# Shaping an antibody against a Nocardioides DUF2958 protein

The target, a DUF2958 domain-containing protein from an unclassified Nocardioides (possibly just one domain of it): MNADDLRGHDFYPSEDVLDTIPRLYATEDTSLWEKTVHLHYFVGACDWYIAELGEDRRIAFGYVNMGDPQNAEWGYIDLVELRQIVVDTRHGFSVVVERDLHWTPTVFGDVNDRRVR

The starting antibody Fv: VH: EVQLQESGPSLVKPSQTLSLTCSVTGDKITLNEWSWIRKFPGNKLEYMGYINVYGKTFYHPSLKSRISITRDTSKNQHYLQLSSVTTEDTATYYCANMFKFYWGEGTLVTVSA VL: DIVLTQSPATLSVTPGDSVSLSCRASQSISRDLHWYQQKSHESPRLLIKYATILQSGIPSRFSGSGSGTDFTLSINSVETEDFGMYFCQQLYSRPYTFGGGTKLEIK

Modelled complex:
């Protein structure tokens, strides 16, 4: 069973939502803390906050926290690879990267402090 | 895990072109944005420019007529060229990634007759 | 261009002292202010990113504070390995700029 079978929802939002996300470098004149985060992906303590998406819908630019804010960084994210991640837990079940289905576009500086700080 | 190493001549004559190579290991140059920064005698740091994911460049306005940043994706390298150098271009040159905060070791280039 | 003004230019201290280094921006740069240490013949070493976040592998005696225009790097109980240059950098607006540096030296 692949990650899509385990997820129970679409990894990508609808085309209407995807079409609202700025293309790579479209917000390059906006400071990082003022960029709008259009998508949020998570698994466990890991978070991916997406601000820009390439025309191929594969490469995104955003903020990544792998559970430790000291190592969190802005950078480029391969969403196709992210979609395929399956993590086996100590409890005998698997988890996958989830799209935050309740996410609304949010200025990065307004994102919850625990997840970005 | 990621390493950046600058290489090139340490001595360049005035009016010539300064050419440096940044060799990157542990990451792909096409998935990242790569910068050049220099440090003058007297500890002044200057951001020179970068090459982005699409191969497009940004240059500091004061250098725009003289600077070129390029890349060779097959060699995982990016390059700095600075034309018409003067002694005021004597500096230690660094390649860097400003999103991941990686810096190369730096290479001193002296411009002298 | 956004000007970053670091003060003092030189700070002479004895190991064990606690110190604060200032960086002031000519306009608001939000939290997009980063602190580096640079020793002789070495590349810059990131200490603090986004004004307050301690970089992995950096001793907890280093801390950063501030947002907007006024930023501080604090070192509690300076150790002999801490002497060197300290720079702030903004990545808020192009062209990106650095402060003029503070030299931390042994008294």
């Amino acid at each position: 069973m692949n990650a899509d079978d385990l997820r129970g929802h679409d990894f990508y939002p609808s085309e209407d939502v995807l079409d609202t996300i700025p293309r790579l470098y479209a917000t390059e004149d906006t400071s990082l803390w003022e960029k709008t985060v259009h998508l949020h992906y998570f698994v466990g303590a890991c978070d991916w906050y997406i601000a820009e998406l390439g025309e191929d819908r594969r490469i995104a630019f955003g903020y990544v926290n792998m559970g430790d804010p000291q190592n969190a960084e802005w950078g480029y994210i391969d969403l196709v690879e992210l979609r395929q991640i399956v993590v086996d837990t100590r409890h005998g079940f698997s988890v996958v990267v989830e799209r935050d289905l309740h996410w609304t576009p949010t200025v990065f500086g307004d994102v919850n402090d625990r997840r970005v700080r | 895990e990621v390493q950046l190493q600058e290489s090139g001549p340490s001595l360049v004559k005035p009016s010539q072109t300064l050419s440096l190579t940044c060799s990157v290991t542990g990451d792909k140059i096409t998935l990242n944005e790569w910068s050049w920064i220099r440090k003058f005698p007297g500890n002044k740091l200057e951001y020179m420019g970068y090459i982005n994911v699409y191969g497009k460049t940004f240059y500091h306005p004061s250098l725009k007529s003289r600077i070129s940043i390029t890349r060779d994706t097959s060699k995982n390298q990016h390059y700095l060229q600075l034309s018409s150098v003067t002694t005021e271009d004597t500096a230690t040159y660094y390649c860097a990634n400003m999103f991941k905060f990686y810096w190369g070791e730096g290479t001193l280039v002296t411009v002298s007759a | 261009d956004i000007v970053l003004t670091q003060s003092p230019a030189t700070l002479s201290v004895t190991p064990g002292d606690s110190v604060s280094l200032s960086c002031r921006a000519s306009q608001s740069i939000s939290r997009d202010l980063h602190w580096y240490q640079q020793k002789s013949h070495e590349s810059p070493r990131l200490l603090i990113k986004y004004a307050t976040i301690l970089q992995s592998g950096i001793p907890s005696r280093f801390s950063g504070s501030g947002s907007g225009t006024d930023f501080t790097l604090s070192i509690n109980s300076v150790e002999t390995e801490d002497f060197g240059m300290y720079f702030c950098q903004q990545l808020y607006s192009r062209p990106y700029t650095f402060g003029g540096g503070t030299k931390l030296e042994i008294k």

The target's site combines an aromatic strand surface (Phe61, Trp74, Tyr76), helical residues such as Leu32 and Trp33, and a loop carrying Tyr25, Glu28 and Asp29. All structures and binding effects here are predicted by computer, not measured at the bench.

Each variant is compared with the template, the best design so far. Antibody residues are labelled heavy-chain or light-chain and numbered sequentially along each chain; unlabelled residues are the target's.

## The aromatic surface and its borders

Q: Light-chain Leu54 only grazes Gln70. What's the verdict on L54Y?

A: Neutral. Predicted binding is about the same, and the template stays. The tyrosine also just grazes Gln70, while light-chain Tyr50 loses contact with Trp74. Extra bulk seems to find little to hold here.

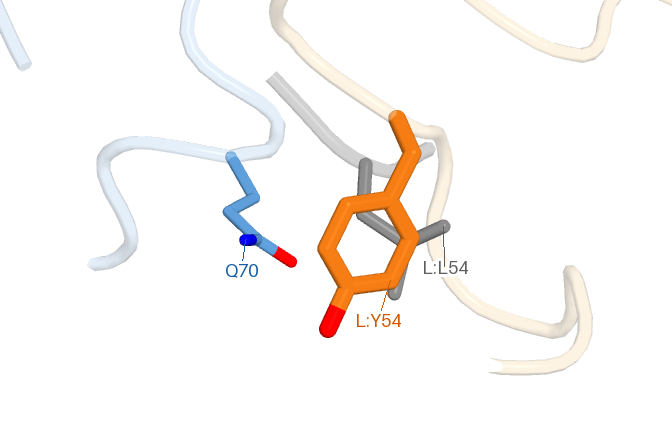
Light-chain L54Y near Gln70, with the old side chain gray, the new one orange and target residues blue. Throughout, dashed lines are the polar contacts of just the one model drawn; the text goes by what most predictions agree on, which may be fewer bonds.

Q: Heavy-chain Phe99 rests against Leu32, Phe61 and Trp74. Does F99W disrupt association with the target?

A: No, association is predicted to improve, and this becomes the template. Tryptophan keeps those partners and reaches Tyr76, although heavy-chain Lys100 slips away from Glu73. The larger ring probably covers this hydrophobic patch more fully.

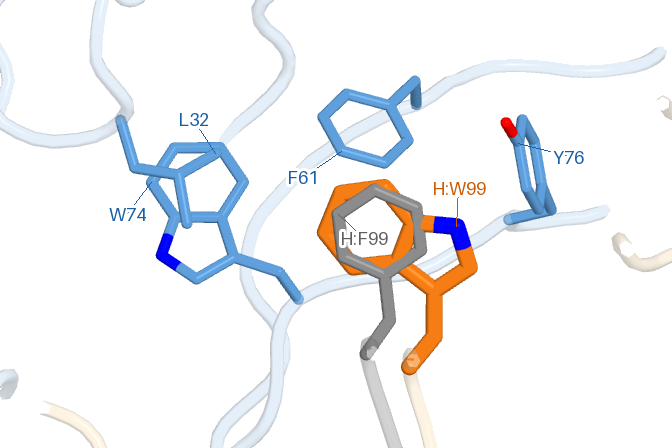
Heavy-chain F99W with Leu32, Phe61, Trp74 and Tyr76.

Q: Light-chain Leu33 has no lasting target contact, and light-chain Tyr92 lies against Ser31. Tighter or looser binding after L33F and Y92R?

A: Tighter, in the model, and both carry forward. The phenylalanine stays off the target, while the arginine keeps Ser31 and hydrogen-bonds to the backbone of Glu28 and Asp29. Light-chain Asp32 also gains contact with Leu32, and light-chain Tyr50 bonds to Trp74's backbone. A flexible, positive side chain plausibly suits this acidic loop, though either replacement could contribute.

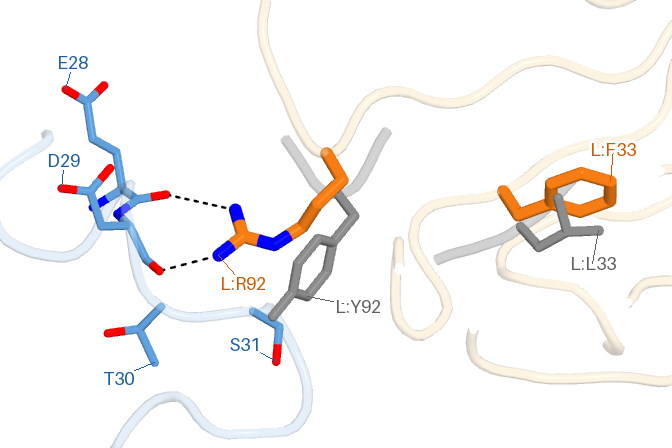
Light-chain Y92R and L33F, with Glu28, Asp29, Thr30 and Ser31.

Q: Light-chain Arg31 leans on Trp33. Would you expect R31W to help the binder engage?

A: No, it should hinder engagement severely, so the template stands. The model finds no reliable binding arrangement, leaving no contacts to interpret. A rigid ring may not fit where arginine can bend.

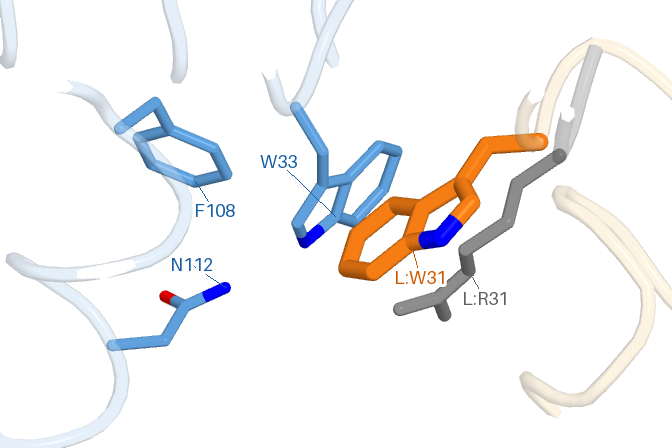
Light-chain R31W laid onto the template's pose, with Trp33, Phe108 and Asn112.

Q: Heavy-chain Trp99 spans Leu32, Phe61, Trp74, Gly75 and Tyr76, and light-chain Asp32 touches Leu32. What's the verdict on heavy-chain W99V with light-chain D32Y?

A: Unfavourable, with far weaker predicted binding, and neither is kept. The antibody shifts, valine merely brushes Trp74, and tyrosine finds no lasting partner. Light-chain Lys49 and Tyr50 lose their hydrogen bonds to the target's backbone. Valine is probably too small for the patch, but the tyrosine may share the blame.

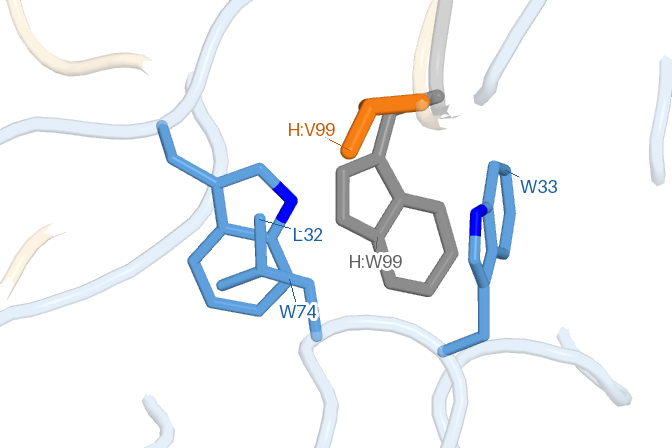
Heavy-chain W99V, with the old binder laid onto the new pose beside Leu32, Trp33 and Trp74.

## Around Tyr25 and the Leu32 helix

Q: Heavy-chain Asn32 skims Tyr76, and heavy-chain Asn52 sits against Tyr25. Do N32W and N52V disrupt association?

A: Yes, the model has association badly disrupted, and the template holds. Tryptophan meets Gly75 and Tyr76, valine keeps Tyr25, and heavy-chain Leu31 gains Tyr76, while heavy-chain Tyr54 loses Tyr25. These contacts don't explain so large a drop.

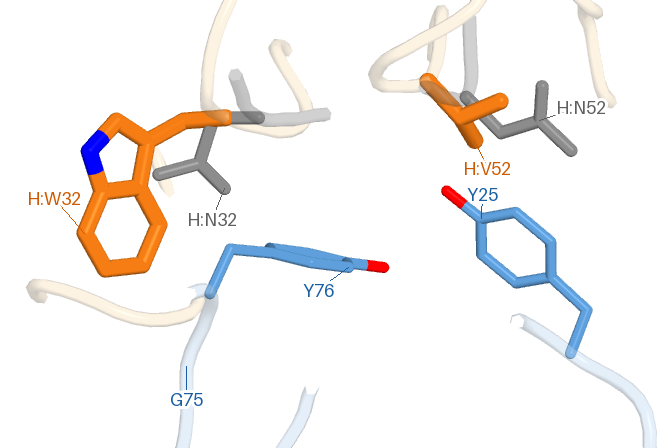
Heavy-chain N32W and N52V with Tyr25, Gly75 and Tyr76.

Q: Light-chain Asp32 contacts Leu32, while light-chain Leu54 is marginally in touch with Gln70. Tighter or looser after D32F and L54I?

A: Much looser, by prediction, and both are dropped. No dependable pose emerges. Since light-chain position 54 tolerated tyrosine, and an aromatic at light-chain 32 has featured in another steep decline, suspicion falls on D32F. Neither variant isolates that position, however.

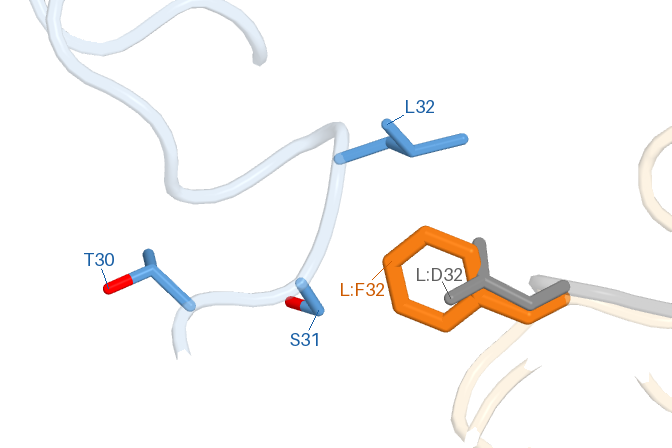
Light-chain D32F laid onto the template's pose, with Thr30, Ser31 and Leu32.

Q: Heavy-chain Glu33 nestles against Tyr25 and Tyr76 and hydrogen-bonds to both; light-chain Arg31 touches Trp33. Would you expect heavy-chain E33L with light-chain R31L to help?

A: No, engagement should suffer greatly, and the template is unchanged. The heavy-chain leucine retains only nonpolar contact with Tyr76. The light-chain leucine still meets Trp33, but light-chain Arg92 loses its bond to Glu28's backbone. Leucine cannot accept hydrogen bonds from tyrosines, a likely cost, though R31L may matter too.

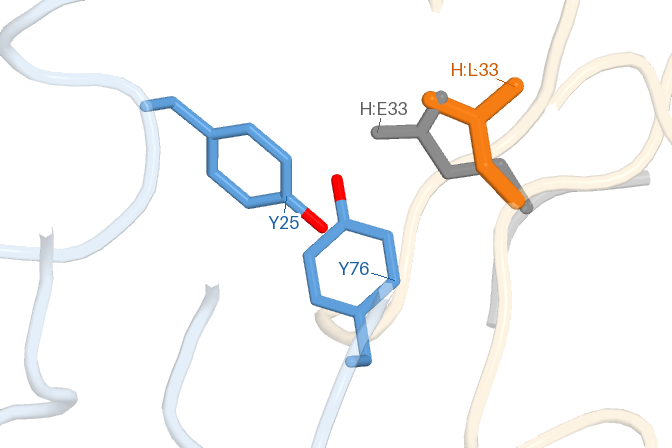
Heavy-chain E33L with Tyr25 and Tyr76.

## Trp74 and the acidic loop

Q: Heavy-chain Trp99 covers the aromatic patch and Leu32; light-chain Arg92 touches Ser31 and bonds to the backbone of Glu28 and Asp29. What's the verdict on restoring the starting residues with heavy-chain W99F and light-chain R92Y?

A: Unfavourable. Modelled binding is far weaker, so neither is adopted. Phenylalanine keeps Phe61, Trp74 and Tyr76 but misses Leu32 and Gly75, and tyrosine keeps only Ser31. Heavy-chain Glu33 also stops resting against Tyr76. Reduced coverage and lost hydrogen bonds may both count.

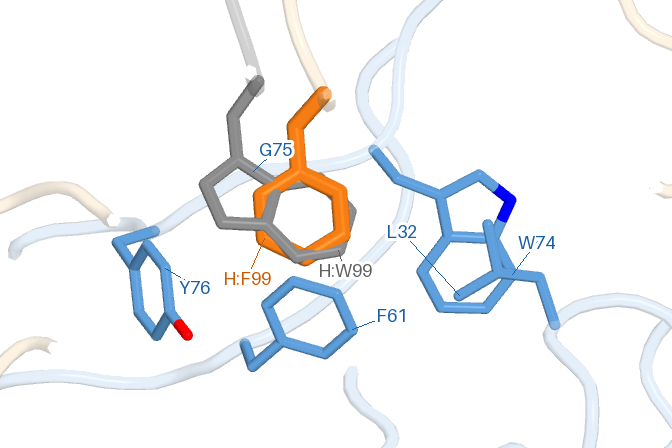
Heavy-chain W99F with Leu32, Phe61, Trp74, Gly75 and Tyr76.

Q: Next to heavy-chain Trp99 on its patch, light-chain Tyr50 contacts Leu32, Trp33, Glu73 and Trp74, and bonds to Trp74's backbone. Do heavy-chain W99Y and light-chain Y50R disrupt association?

A: Yes, severely, according to the prediction, and the template remains. The antibody docks differently. The new tyrosine meets Leu32, Trp33 and Trp74 and hydrogen-bonds to Glu73. The arginine touches Trp33 and Gly109 and forms salt bridges with Glu34 and Asp110. These charge pairs apparently cannot make up for the original aromatic fit.

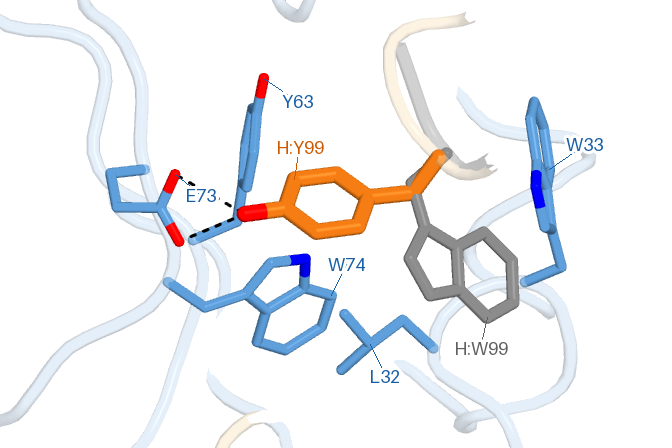
Heavy-chain W99Y, with the old binder laid onto the new pose beside Leu32, Trp33, Tyr63, Glu73 and Trp74.

Q: Light-chain Gln55 brushes Gln70, and light-chain Arg92 holds Ser31 and the backbone of Glu28 and Asp29. Tighter or looser after Q55H and R92K?

A: Tighter, as computed, making this the new template. Histidine still only brushes Gln70. Lysine preserves the positive charge, the Ser31 contact and the Asp29 bond, but gives up the Glu28 bond. The contacts don't account for the gain, and neither replacement can be credited alone.

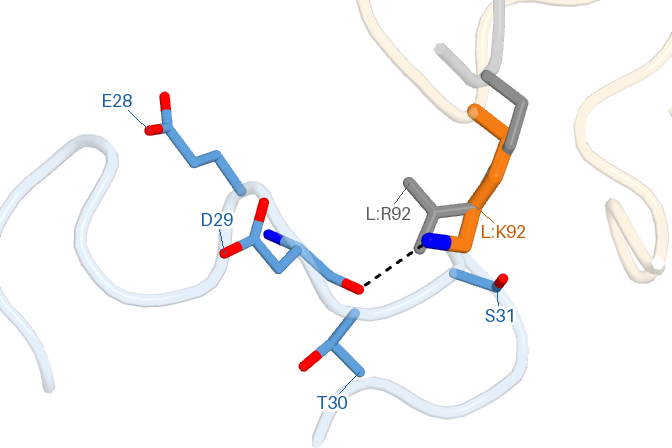
Light-chain R92K with Glu28, Asp29, Thr30 and Ser31.

Q: Light-chain Tyr50 sits among Leu32, Trp33, Glu73 and Trp74, while light-chain Lys92 engages Asp29 and Ser31. Would you expect Y50M and K92T to help?

A: No, they should greatly hinder engagement, and both are discarded. The antibody takes a different pose, with methionine just reaching Arg117 and threonine lacking a stable partner. Losing both an aromatic ring and a long, charged side chain probably leaves too little to hold it in place.

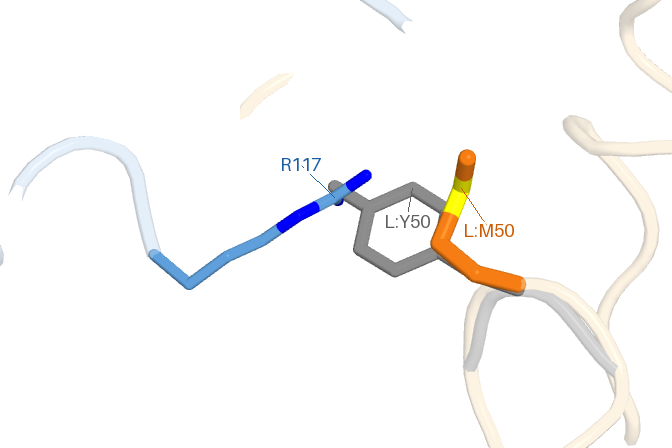
Light-chain Y50M, with the old binder laid onto the new pose near Arg117.

Q: Heavy-chain Phe101 grazes Glu73, and light-chain Tyr50 supplements its ring contacts with a bond to Trp74's backbone. What's the verdict on heavy-chain F101N with light-chain Y50W?

A: Unfavourable, with weaker predicted binding, so the template stays. Asparagine makes no lasting contact. Tryptophan keeps Leu32, Trp33 and Trp74 but loses Glu73 and the backbone bond. Heavy-chain Glu33 gains contact with Tyr25, while heavy-chain Lys100 loses a salt bridge to Glu73. Tyrosine's hydroxyl may be valuable, though F101N clouds the comparison.

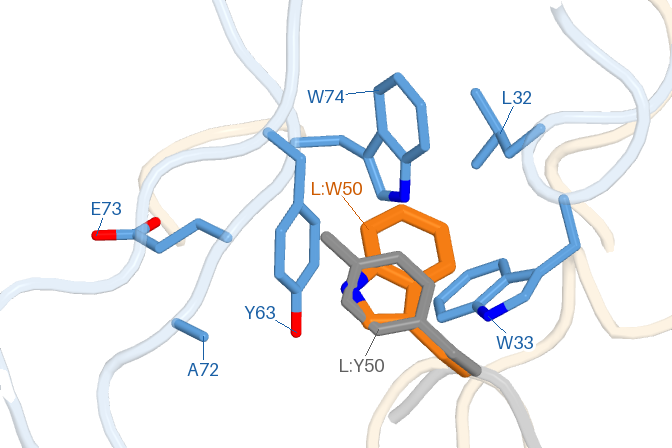
Light-chain Y50W with Leu32, Trp33, Tyr63, Ala72, Glu73 and Trp74.

## The rim of the site

Q: Heavy-chain Leu31 touches Ile59. Light-chain Ser56 lies against Gln70, bonds to it backbone to backbone, and hydrogen-bonds to Asn71. Do heavy-chain L31I and light-chain S56N disrupt association?

A: No, predicted association is essentially unaffected, and the template is retained. Isoleucine keeps Ile59, and asparagine preserves the serine's interactions while settling closer against Asn71. Each seems to do its predecessor's job.

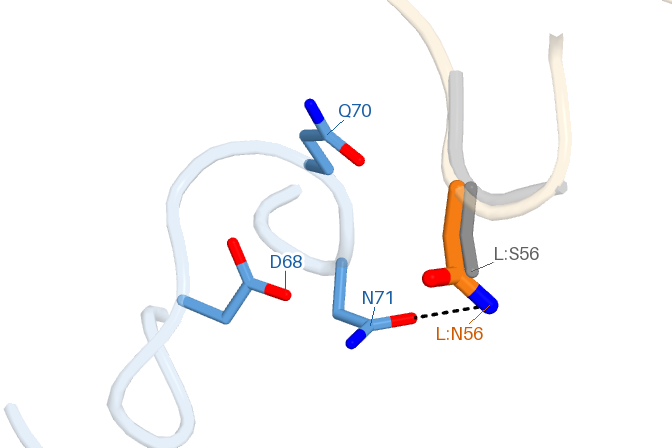
Light-chain S56N with Asp68, Gln70 and Asn71.

Q: Heavy-chain Asn32 makes only glancing contact with Tyr76. Tighter or looser after N32D?

A: Looser, in the model, so asparagine stays. Aspartate touches Tyr76 just as lightly, but heavy-chain Val53 loses its nonpolar contact with Tyr25, and heavy-chain Lys100 its salt bridge with Glu73. The effect looks indirect: the asparagine may help position neighbouring loops, and added negative charge may sit poorly near an acidic target.

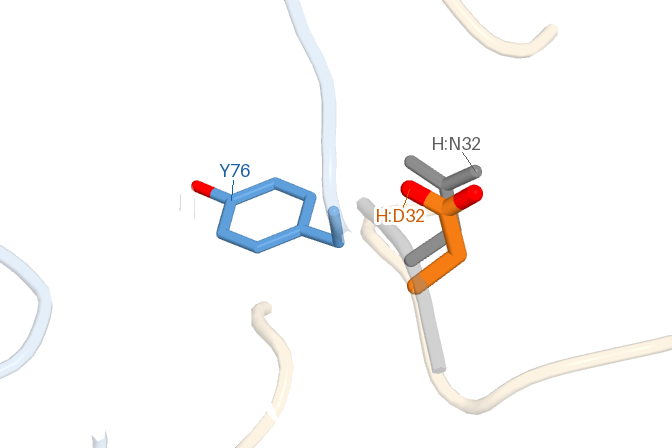
Heavy-chain N32D beside Tyr76.

Q: Heavy-chain Leu31 meets Ile59, and heavy-chain Tyr54 lies against Leu24 and Tyr25. Would you expect L31I and Y54L to help?

A: No, predicted engagement hardly changes, and the template stands. Isoleucine again holds Ile59, while leucine keeps Tyr25 and lets go of Leu24. A ring appears to be optional here.

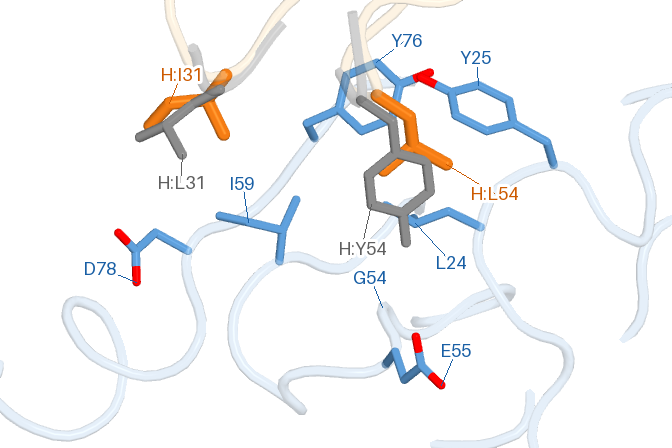
Heavy-chain Y54L and L31I with Leu24, Tyr25, Ile59 and Tyr76.

## What this target wants

The best design overall carries heavy-chain F99W and light-chain L33F, Q55H and Y92K. It is predicted to bind far better than the start, with a confidently modelled interface.

Its sequence: VH: EVQLQESGPSLVKPSQTLSLTCSVTGDKITLNEWSWIRKFPGNKLEYMGYINVYGKTFYHPSLKSRISITRDTSKNQHYLQLSSVTTEDTATYYCANMWKFYWGEGTLVTVSA VL: DIVLTQSPATLSVTPGDSVSLSCRASQSISRDFHWYQQKSHESPRLLIKYATILHSGIPSRFSGSGSGTDFTLSINSVETEDFGMYFCQQLKSRPYTFGGGTKLEIK

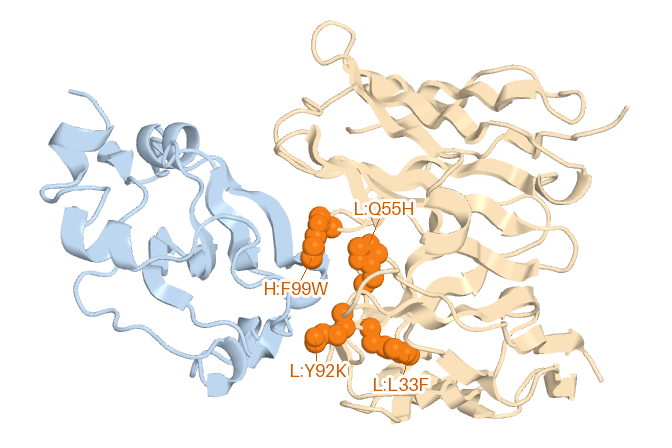
The final complex, with the target pale blue, the binder pale orange and side chains that differ from the start as orange spheres.

The predictions favor an aromatic centre: tryptophan at heavy-chain 99 across Leu32, Phe61, Trp74 and Tyr76, and tyrosine at light-chain 50 against Trp33 and bonded to Trp74's backbone. Of these, only the tryptophan's benefit is shown in isolation.

Around that centre, they favor polar partners: lysine or arginine at light-chain 92 for the acidic loop, and heavy-chain Glu33 for Tyr25 and Tyr76. The best model also pairs light-chain Arg94 with Glu28 and heavy-chain Lys100 with Glu73, while light-chain Lys49 holds the backbone of Gln70 and Ala72. Heavy-chain 31 and 54 and light-chain 54 and 56 tolerate some substitution, without predicted gain.

The models argue against tryptophan at light-chain 31 and aspartate at heavy-chain 32. With less certainty, since the evidence comes from paired replacements, they also discourage aromatics at light-chain 32, giving up either central ring, and trading hydrogen-bonding residues for hydrophobic ones.